A lone tryptophan sits in a loop at one side of the binding site on this target, a putative ester cyclase from the Terrabacteria group. The rest of the site consists of further loops, a stretch of helix and short strand segments.

The target sequence is: MSEELKAAAARMPTEVFNQGRLEVIDEVVHPDFVDHGTPWEGISNDREGLKAMVGAIRRAFPDLENTVNHVVAEGDLVAQHVTTRGTMLGELAGMPPTGKQATWDAMHLVRFRDGQIAEHWVVVDQLGMFQQLGFVQMSGQPQPA

The starting design is a 63-residue minibinder: MRFRRFTLAEAQRILRANGRRDDGPISTSPGTIDISEDEVDRGPKLMFLDLLEQVVRRLRRRQ

Predicted structure:
Amino acid sequence: MSEELKAAAARMPTEVFNQGRLEVIDEVVHPDFVDHGTPWEGISNDREGLKAMVGAIRRAFPDLENTVNHVVAEGDLVAQHVTTRGTMLGELAGMPPTGKQATWDAMHLVRFRDGQIAEHWVVVDQLGMFQQLGFVQMSGQPQPA
Amino acid sequence: MRFRRFTLAEAQRILRANGRRDDGPISTSPGTIDISEDEVDRGPKLMFLDLLEQVVRRLRRRQ
Repeated sequence: MSEELKAAAARMPTEVFNQGRLEVIDEVVHPDFVDHGTPWEGISNDREGLKAMVGAIRRAFPDLENTVNHVVAEGDLVAQHVTTRGTMLGELAGMPPTGKQATWDAMHLVRFRDGQIAEHWVVVDQLGMFQQLGFVQMSGQPQPA
Repeated sequence: MRFRRFTLAEAQRILRANGRRDDGPISTSPGTIDISEDEVDRGPKLMFLDLLEQVVRRLRRRQ
């Protein structure tokens, strides 16, 4: 049971994000899916919105690569610790490409229903990501090379 | 790329004005952060507020 849920959850960062296999979303994500993450303008918090968000991210970072570091499951919940690397070569959410590389971590939590992902929460190291991409500089921080 | 500079106090005031969690009194810390005008002006507002929350947490740890 939990190993099956872990395997299903891992298809999102790998098959969907790394490989661009958006049809996998229809297989592993519940039709009533709700994303509790930060909304983007023009992207719904449902399964169709998830497809749009993946597409937007892959267009901004065409070399995107997720690595699943740790996976834990309890009951109907699966948590994944994911590291992402990519080069910002396209526009993302209205922000122009910077041409810079970034590596950032996120913690993803999903709840399953009827064997499919029905809910999603995420915490992203957005500050670290944006510092590397050139959108943020903190006082006394070294500039990225 | 053009930047807007924010002090910790300014970031905290922005978060309060937008209903975000208040982690204490307005700081007098000298810490600052520069955020690109592209993010401030063109990026999603809720993404900008999430970023400011992370900035506030980071700058407060330096106290």

Every structure here is a computed model, so read each effect on binding as a prediction and not a measurement.

The binder's second strand pairs with the target's backbone at Phe135, Gln137 and Ser139, with its first strand alongside. Its second helix meets target Met95 and Pro96, while its third runs past the target's tryptophan, Trp40, and on to Gln126, Leu127 and Met138. Each mutant is made from, and compared with, the best design so far, which we call the reference.

We begin with Gly43 to Ala together with Arg58 to Glu, and the predicted binding call is a large gain. In a binder loop, Gly43 only grazes target Ala93 and Met95, whereas alanine rests against Met95. In the third helix, Glu58 touches target Leu127 and Met138 just as arginine does. Elsewhere, binder Met47 trades target Phe130 for Ala93, binder Asp50 and Arg62 gain packing against target Thr38 and Met138 respectively, and binder Val55 eases off target Leu127. The added methyl may fill a gap and steady the loop, but the charge reversal could matter too. Both replacements enter the reference.

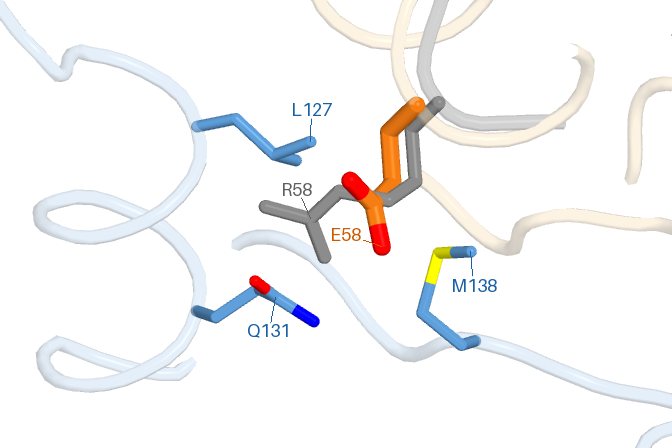
Arg58 to Glu, with the old side chain in gray, the new one in orange, and target Leu127, Gln131 and Met138 in blue. Dashes in these pictures mark polar contacts in a single prediction; some don't hold up in repeat predictions, and the text doesn't count them.

Take Gln54 to Asn with Val55 to Arg: predicted affinity worsens sharply. In the reference, Gln54 reaches from the third helix to hydrogen bond with the backbone of target Val124, Gln126 and Leu127, while Val55 just brushes Leu127. The mutant cannot be placed reliably, so we have no new contacts to inspect. Asparagine, one methylene shorter, may fall short of that backbone, or arginine may sit badly beside a nonpolar residue.

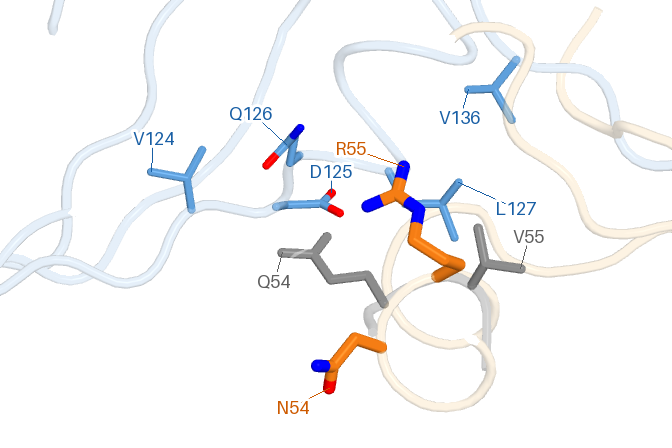
Gln54 to Asn and Val55 to Arg, laid onto the reference pose, near target Val124, Gln126 and Leu127.

If Met47 is changed to Gln, the binder is expected to bind far worse. This third-helix methionine lies against target Trp40 and Ala93, and its backbone hydrogen bonds to target Gln126. With glutamine, no dependable arrangement emerges. The two side chains have similar lengths, so the likely problem is chemical: a polar amide gives up water for little return against a nonpolar surface.

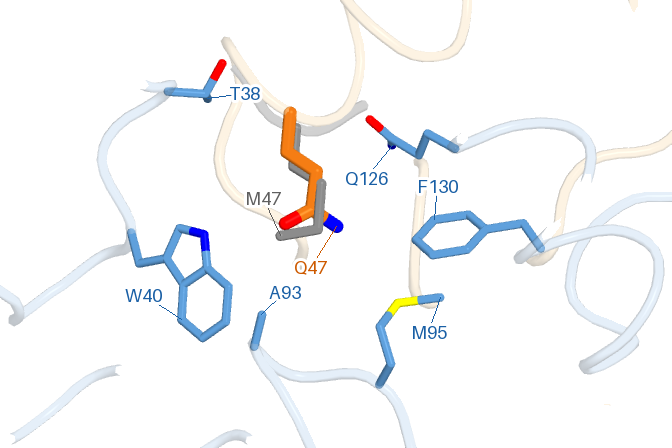
Met47 to Gln among target Trp40, Ala93, Gln126 and Phe130.

For Phe3 to Ile, the computed verdict is a severely impaired binder. Phe3, on the first strand, leans on target Gln137, and the mutant's position on the target is uncertain. Isoleucine is hydrophobic and suits strands, so those properties alone seem insufficient. Its shorter side chain, branched close to the backbone, may have the wrong reach or shape.

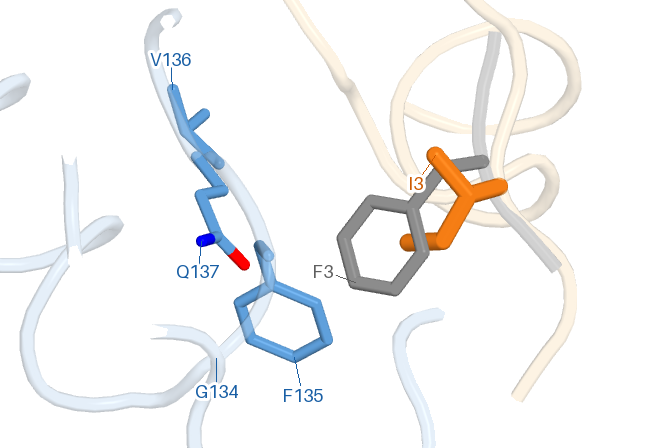
Phe3 to Ile beside target Phe135, Val136 and Gln137.

With Ile35 to Leu and Met47 to Phe, the binder is predicted to bind much less readily. Ile35, on the second strand, normally contacts target Val136, and Met47 fits against target Trp40 and Ala93. Both replacements stay hydrophobic, yet the model finds no convincing complex. A rigid ring might crowd the space that methionine bends into, or leucine might disturb the strand's packing; this pair cannot tell us which.

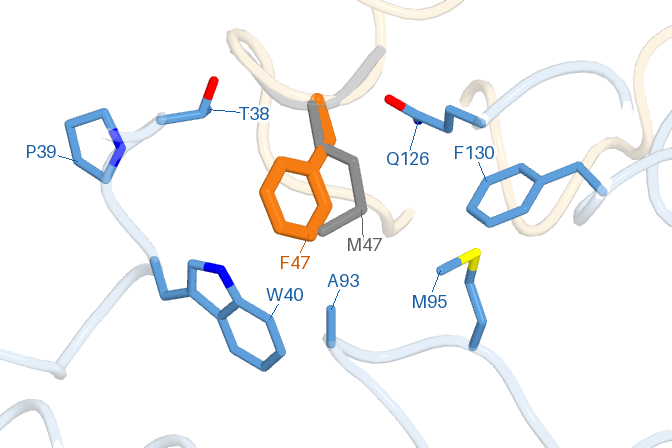
Met47 to Phe with target Trp40, Ala93, Met95 and Phe130.

Looking at Phe3 to Asp, the modelled verdict is strongly unfavorable. The ring that covers target Gln137 gives way to a short, charged group, and no trustworthy binding geometry remains. Aspartate offers little packing surface and is a poor strand former, either of which could explain the loss.

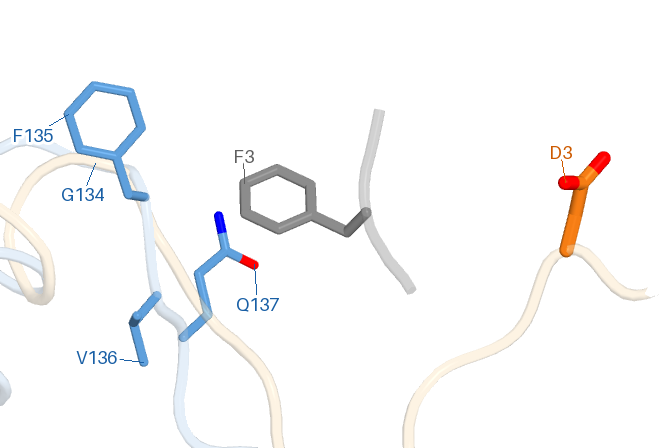
Phe3 to Asp, superimposed on the reference pose, beside target Phe135, Val136 and Gln137.

The predicted call for Arg5 to Pro is a large loss. Arg5 makes only glancing contact with target Ser139, which hardly explains why the mutant has no well-defined placement. Consider the backbone instead. Proline lacks an amide hydrogen and restricts rotation, so it may distort the binder's first strand and the sheet that meets the target.

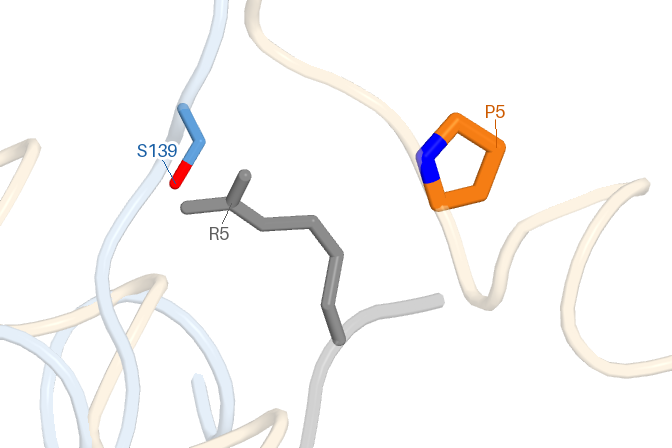
Arg5 to Pro, laid onto the reference pose, near target Ser139.

Now take Arg5 to Gln with Gln54 to Phe: computed affinity falls steeply. The mutant's contacts cannot be read with confidence. Phenylalanine cannot make the side-chain hydrogen bonds that Gln54 offers the target's backbone, which makes it the natural suspect. Still, Arg5 could matter to the binder's fold despite scarcely reaching target Ser139, so neither replacement is cleared.

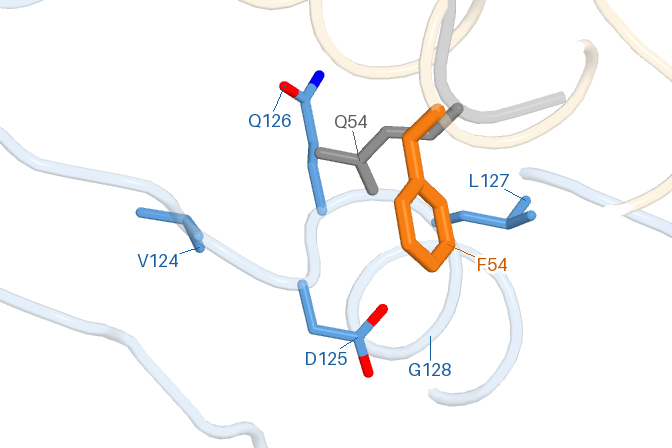
Gln54 to Phe, overlaid on the reference pose, near target Val124, Gln126 and Leu127.

If Glu39 is changed to Leu, the binder is expected to bind far better. From the second helix, glutamate lies against target Met95 and Phe130, holding a charge near oily side chains. Leucine keeps both contacts and adds target Phe135, probably completing a hydrophobic cluster. That apparently outweighs losing the hydrogen bond from binder Arg42 to the backbone of target Gly94, and the contact of binder Leu51 with target Gln126. Leu39 joins the reference.

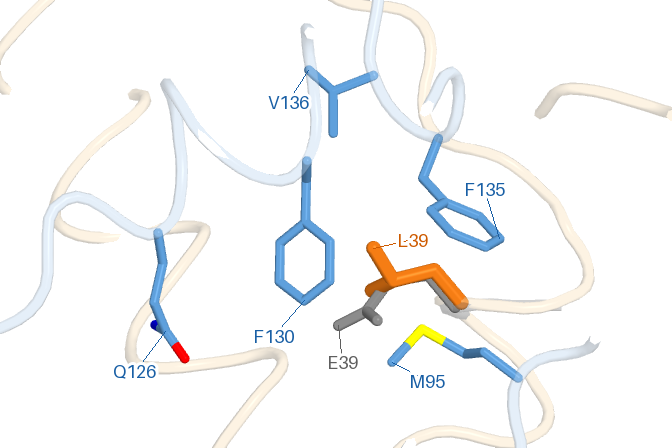
Glu39 to Leu facing target Met95, Phe130 and Phe135.

For Asp34 to Pro, the prediction is a roughly equivalent binder. This second-strand position keeps a backbone hydrogen bond with target Gln137, presumably through its carbonyl, and the proline ring adds packing there. Meanwhile binder Ile33 loses contact with target Val136, so the effects may cancel. Compare position 5: tolerance of proline depends on where in a sheet it falls. The reference keeps Asp34.

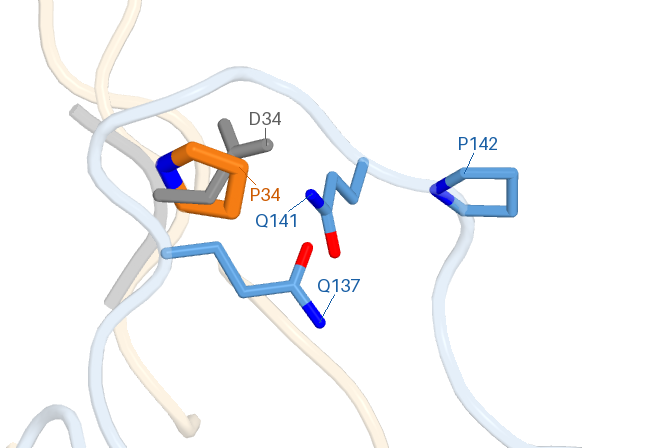
Asp34 to Pro alongside target Gln137, Gln141 and Pro142.

With Arg42 to Asn and Glu58 to Gln, the modelled binder engages the target less readily. In the second helix, Asn42 retains arginine's packing against target Gly94 and adds a hydrogen bond to its backbone. Gln58 keeps target Leu127 but loses Met138, while binder Gln54 gains packing against that leucine. The lost contact or the altered charges could be responsible. Notice that an extra hydrogen bond does not guarantee a better design.

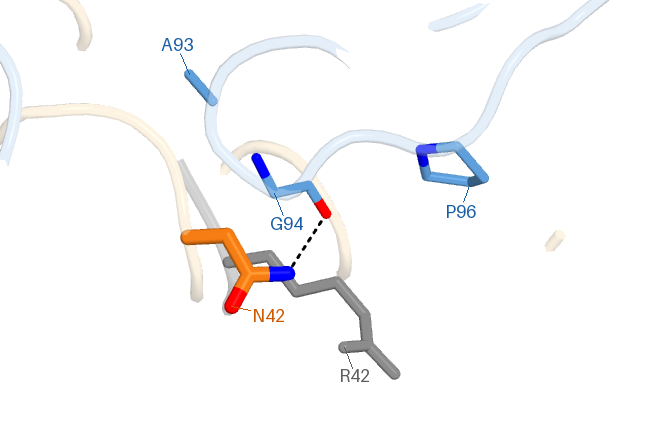
Arg42 to Asn next to target Ala93, Gly94 and Pro96.

Turning to Leu51 to Ala, the predicted effect on binding is unfavorable. Leucine extends from the third helix to target Leu127, Phe130 and Val136; alanine reaches only Phe130. Binder Ile33 also loses target Val136 and Met138, and binder Leu39 loses target Phe135. New contacts from binder Asp38, Gln54 and Val55 do not appear to compensate, suggesting that the leucine's bulk supports the packing around it.

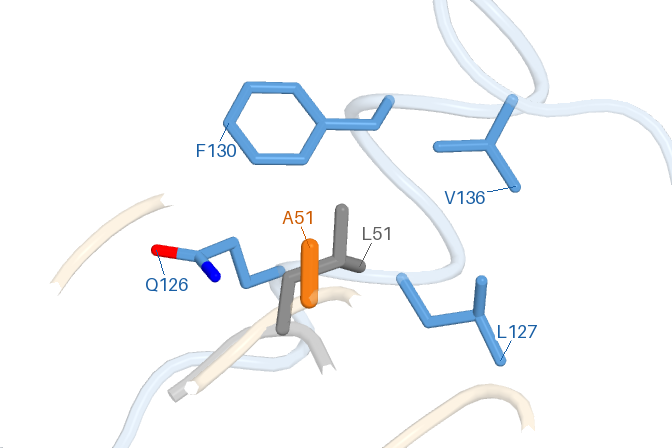
Leu51 to Ala opposite target Leu127, Phe130 and Val136.

The computed binding call for Phe3 to Met is essentially no change. Methionine keeps target Gln137 and touches Val136 in place of Gln143, while binder Met1 picks up target Gly134. Set beside isoleucine and aspartate, this suggests that position 3 needs a long nonpolar side chain, though not necessarily a ring. Phe3 stays in the reference.

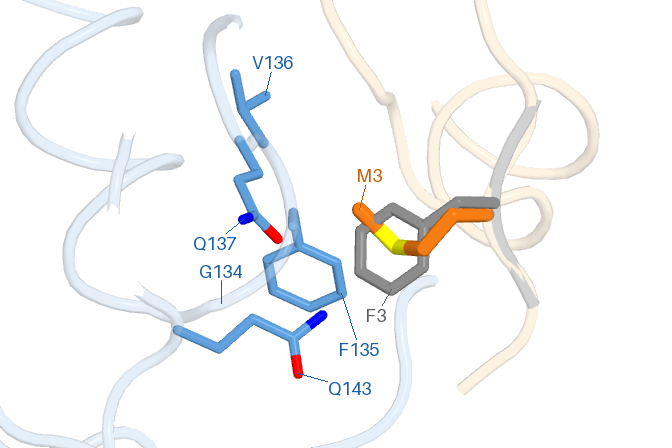
Phe3 to Met with target Gly134, Val136, Gln137 and Gln143.

Consider Ile33 to Val: predicted affinity improves. On the second strand, isoleucine touches target Val136 and Met138, and valine keeps only Met138. Binder Arg62, however, gains a hydrogen bond to the backbone of target Ser139. The smaller side chain may let the third helix settle differently, although the contacts alone do not establish the cause. Val33 is carried into the reference.

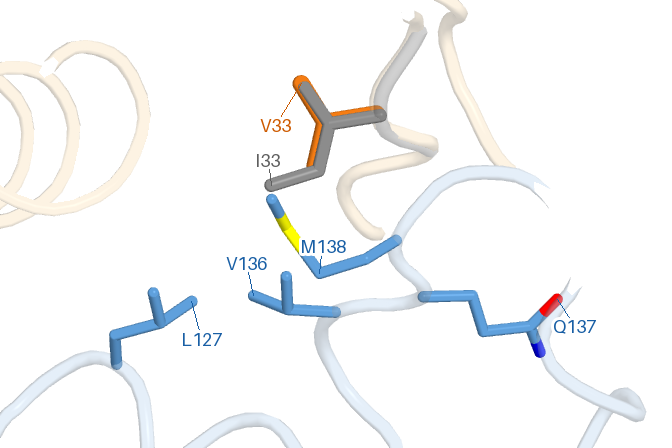
Ile33 to Val near target Leu127, Val136 and Met138.

If Thr32 to Tyr and Asp34 to Leu are made together, the binder is expected to bind about equally well. These second-strand positions keep their backbone hydrogen bonds with target Ser139 and Gln137 respectively. Each new side chain also rests on its partner, and Tyr32 adds another hydrogen bond from its backbone to target Ser139. The additions bring no clear benefit, probably because backbone pairing does most of the work here. Neither replacement is kept.

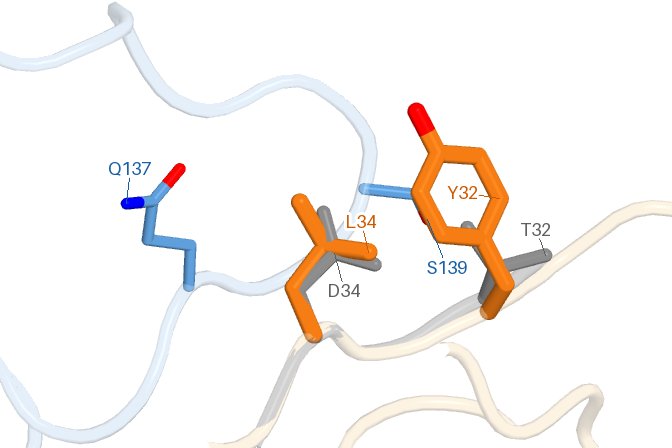
Thr32 to Tyr and Asp34 to Leu along target Gln137 and Ser139.

For Leu39 to Ala with Asp50 to Thr, the modelled verdict is an impaired binder. Alanine scarcely reaches target Met95, Phe130 and Phe135, all of which leucine contacts. In the third helix, Thr50 loses aspartate's hydrogen bond to target Thr38 and merely skims target Gln126, against which binder Leu51 packs again. Both replacements remove a plausible source of affinity, and their shares cannot be separated.

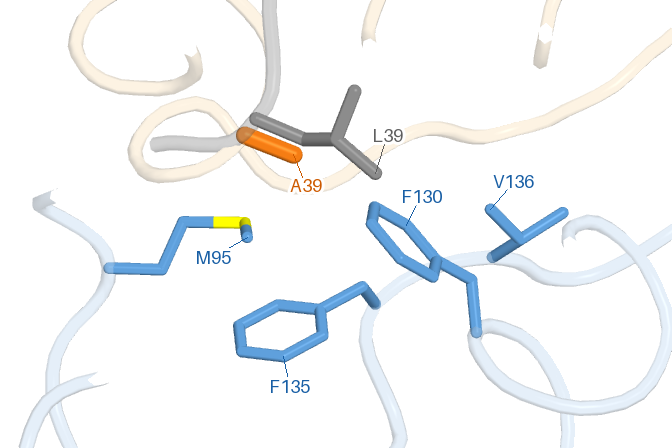
Leu39 to Ala facing target Met95, Phe130 and Phe135.

The best design overall carries Ile33 to Val, Glu39 to Leu, Gly43 to Ala and Arg58 to Glu. Its interface is modelled with confidence, and it is predicted to bind far better than the starting design.

Its sequence is: MRFRRFTLAEAQRILRANGRRDDGPISTSPGTVDISEDLVDRAPKLMFLDLLEQVVRELRRRQ

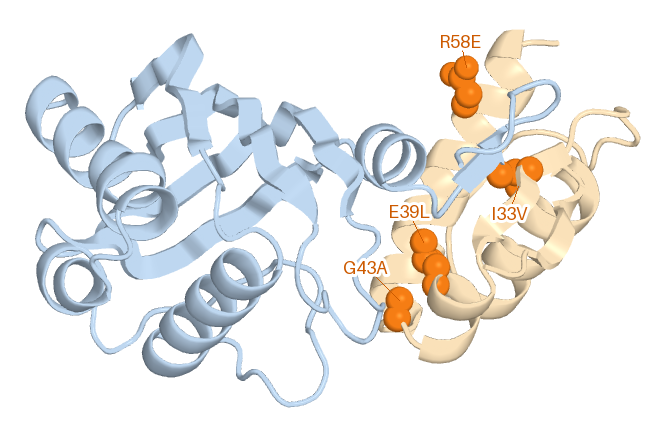
The whole final complex, with the target in pale blue, the binder in pale orange and the side chains that differ from the start as orange spheres.

The predictions favor a binder that covers this target's nonpolar surface with well-fitted hydrophobic side chains. That means leucine at binder position 39 against target Met95, Phe130 and Phe135, methionine at 47 against target Trp40, and leucine at 51 against target Leu127, Phe130 and Val136. Valine is preferred to isoleucine at 33, phenylalanine or methionine suits 3, and alanine at 43 with glutamate at 58 is favored as a pair.

Around that core, the favored designs keep backbone pairing through binder positions 32, 34 and 36, with latitude in the side chains at the first two. They also keep Gln54 bonded to the target's backbone and Asp50 to target Thr38, though the evidence for both comes from double replacements. The predictions argue against a charged glutamate at 39, a polar amide at 47, a small residue at 51, a short or beta-branched side chain at 3, and proline at 5.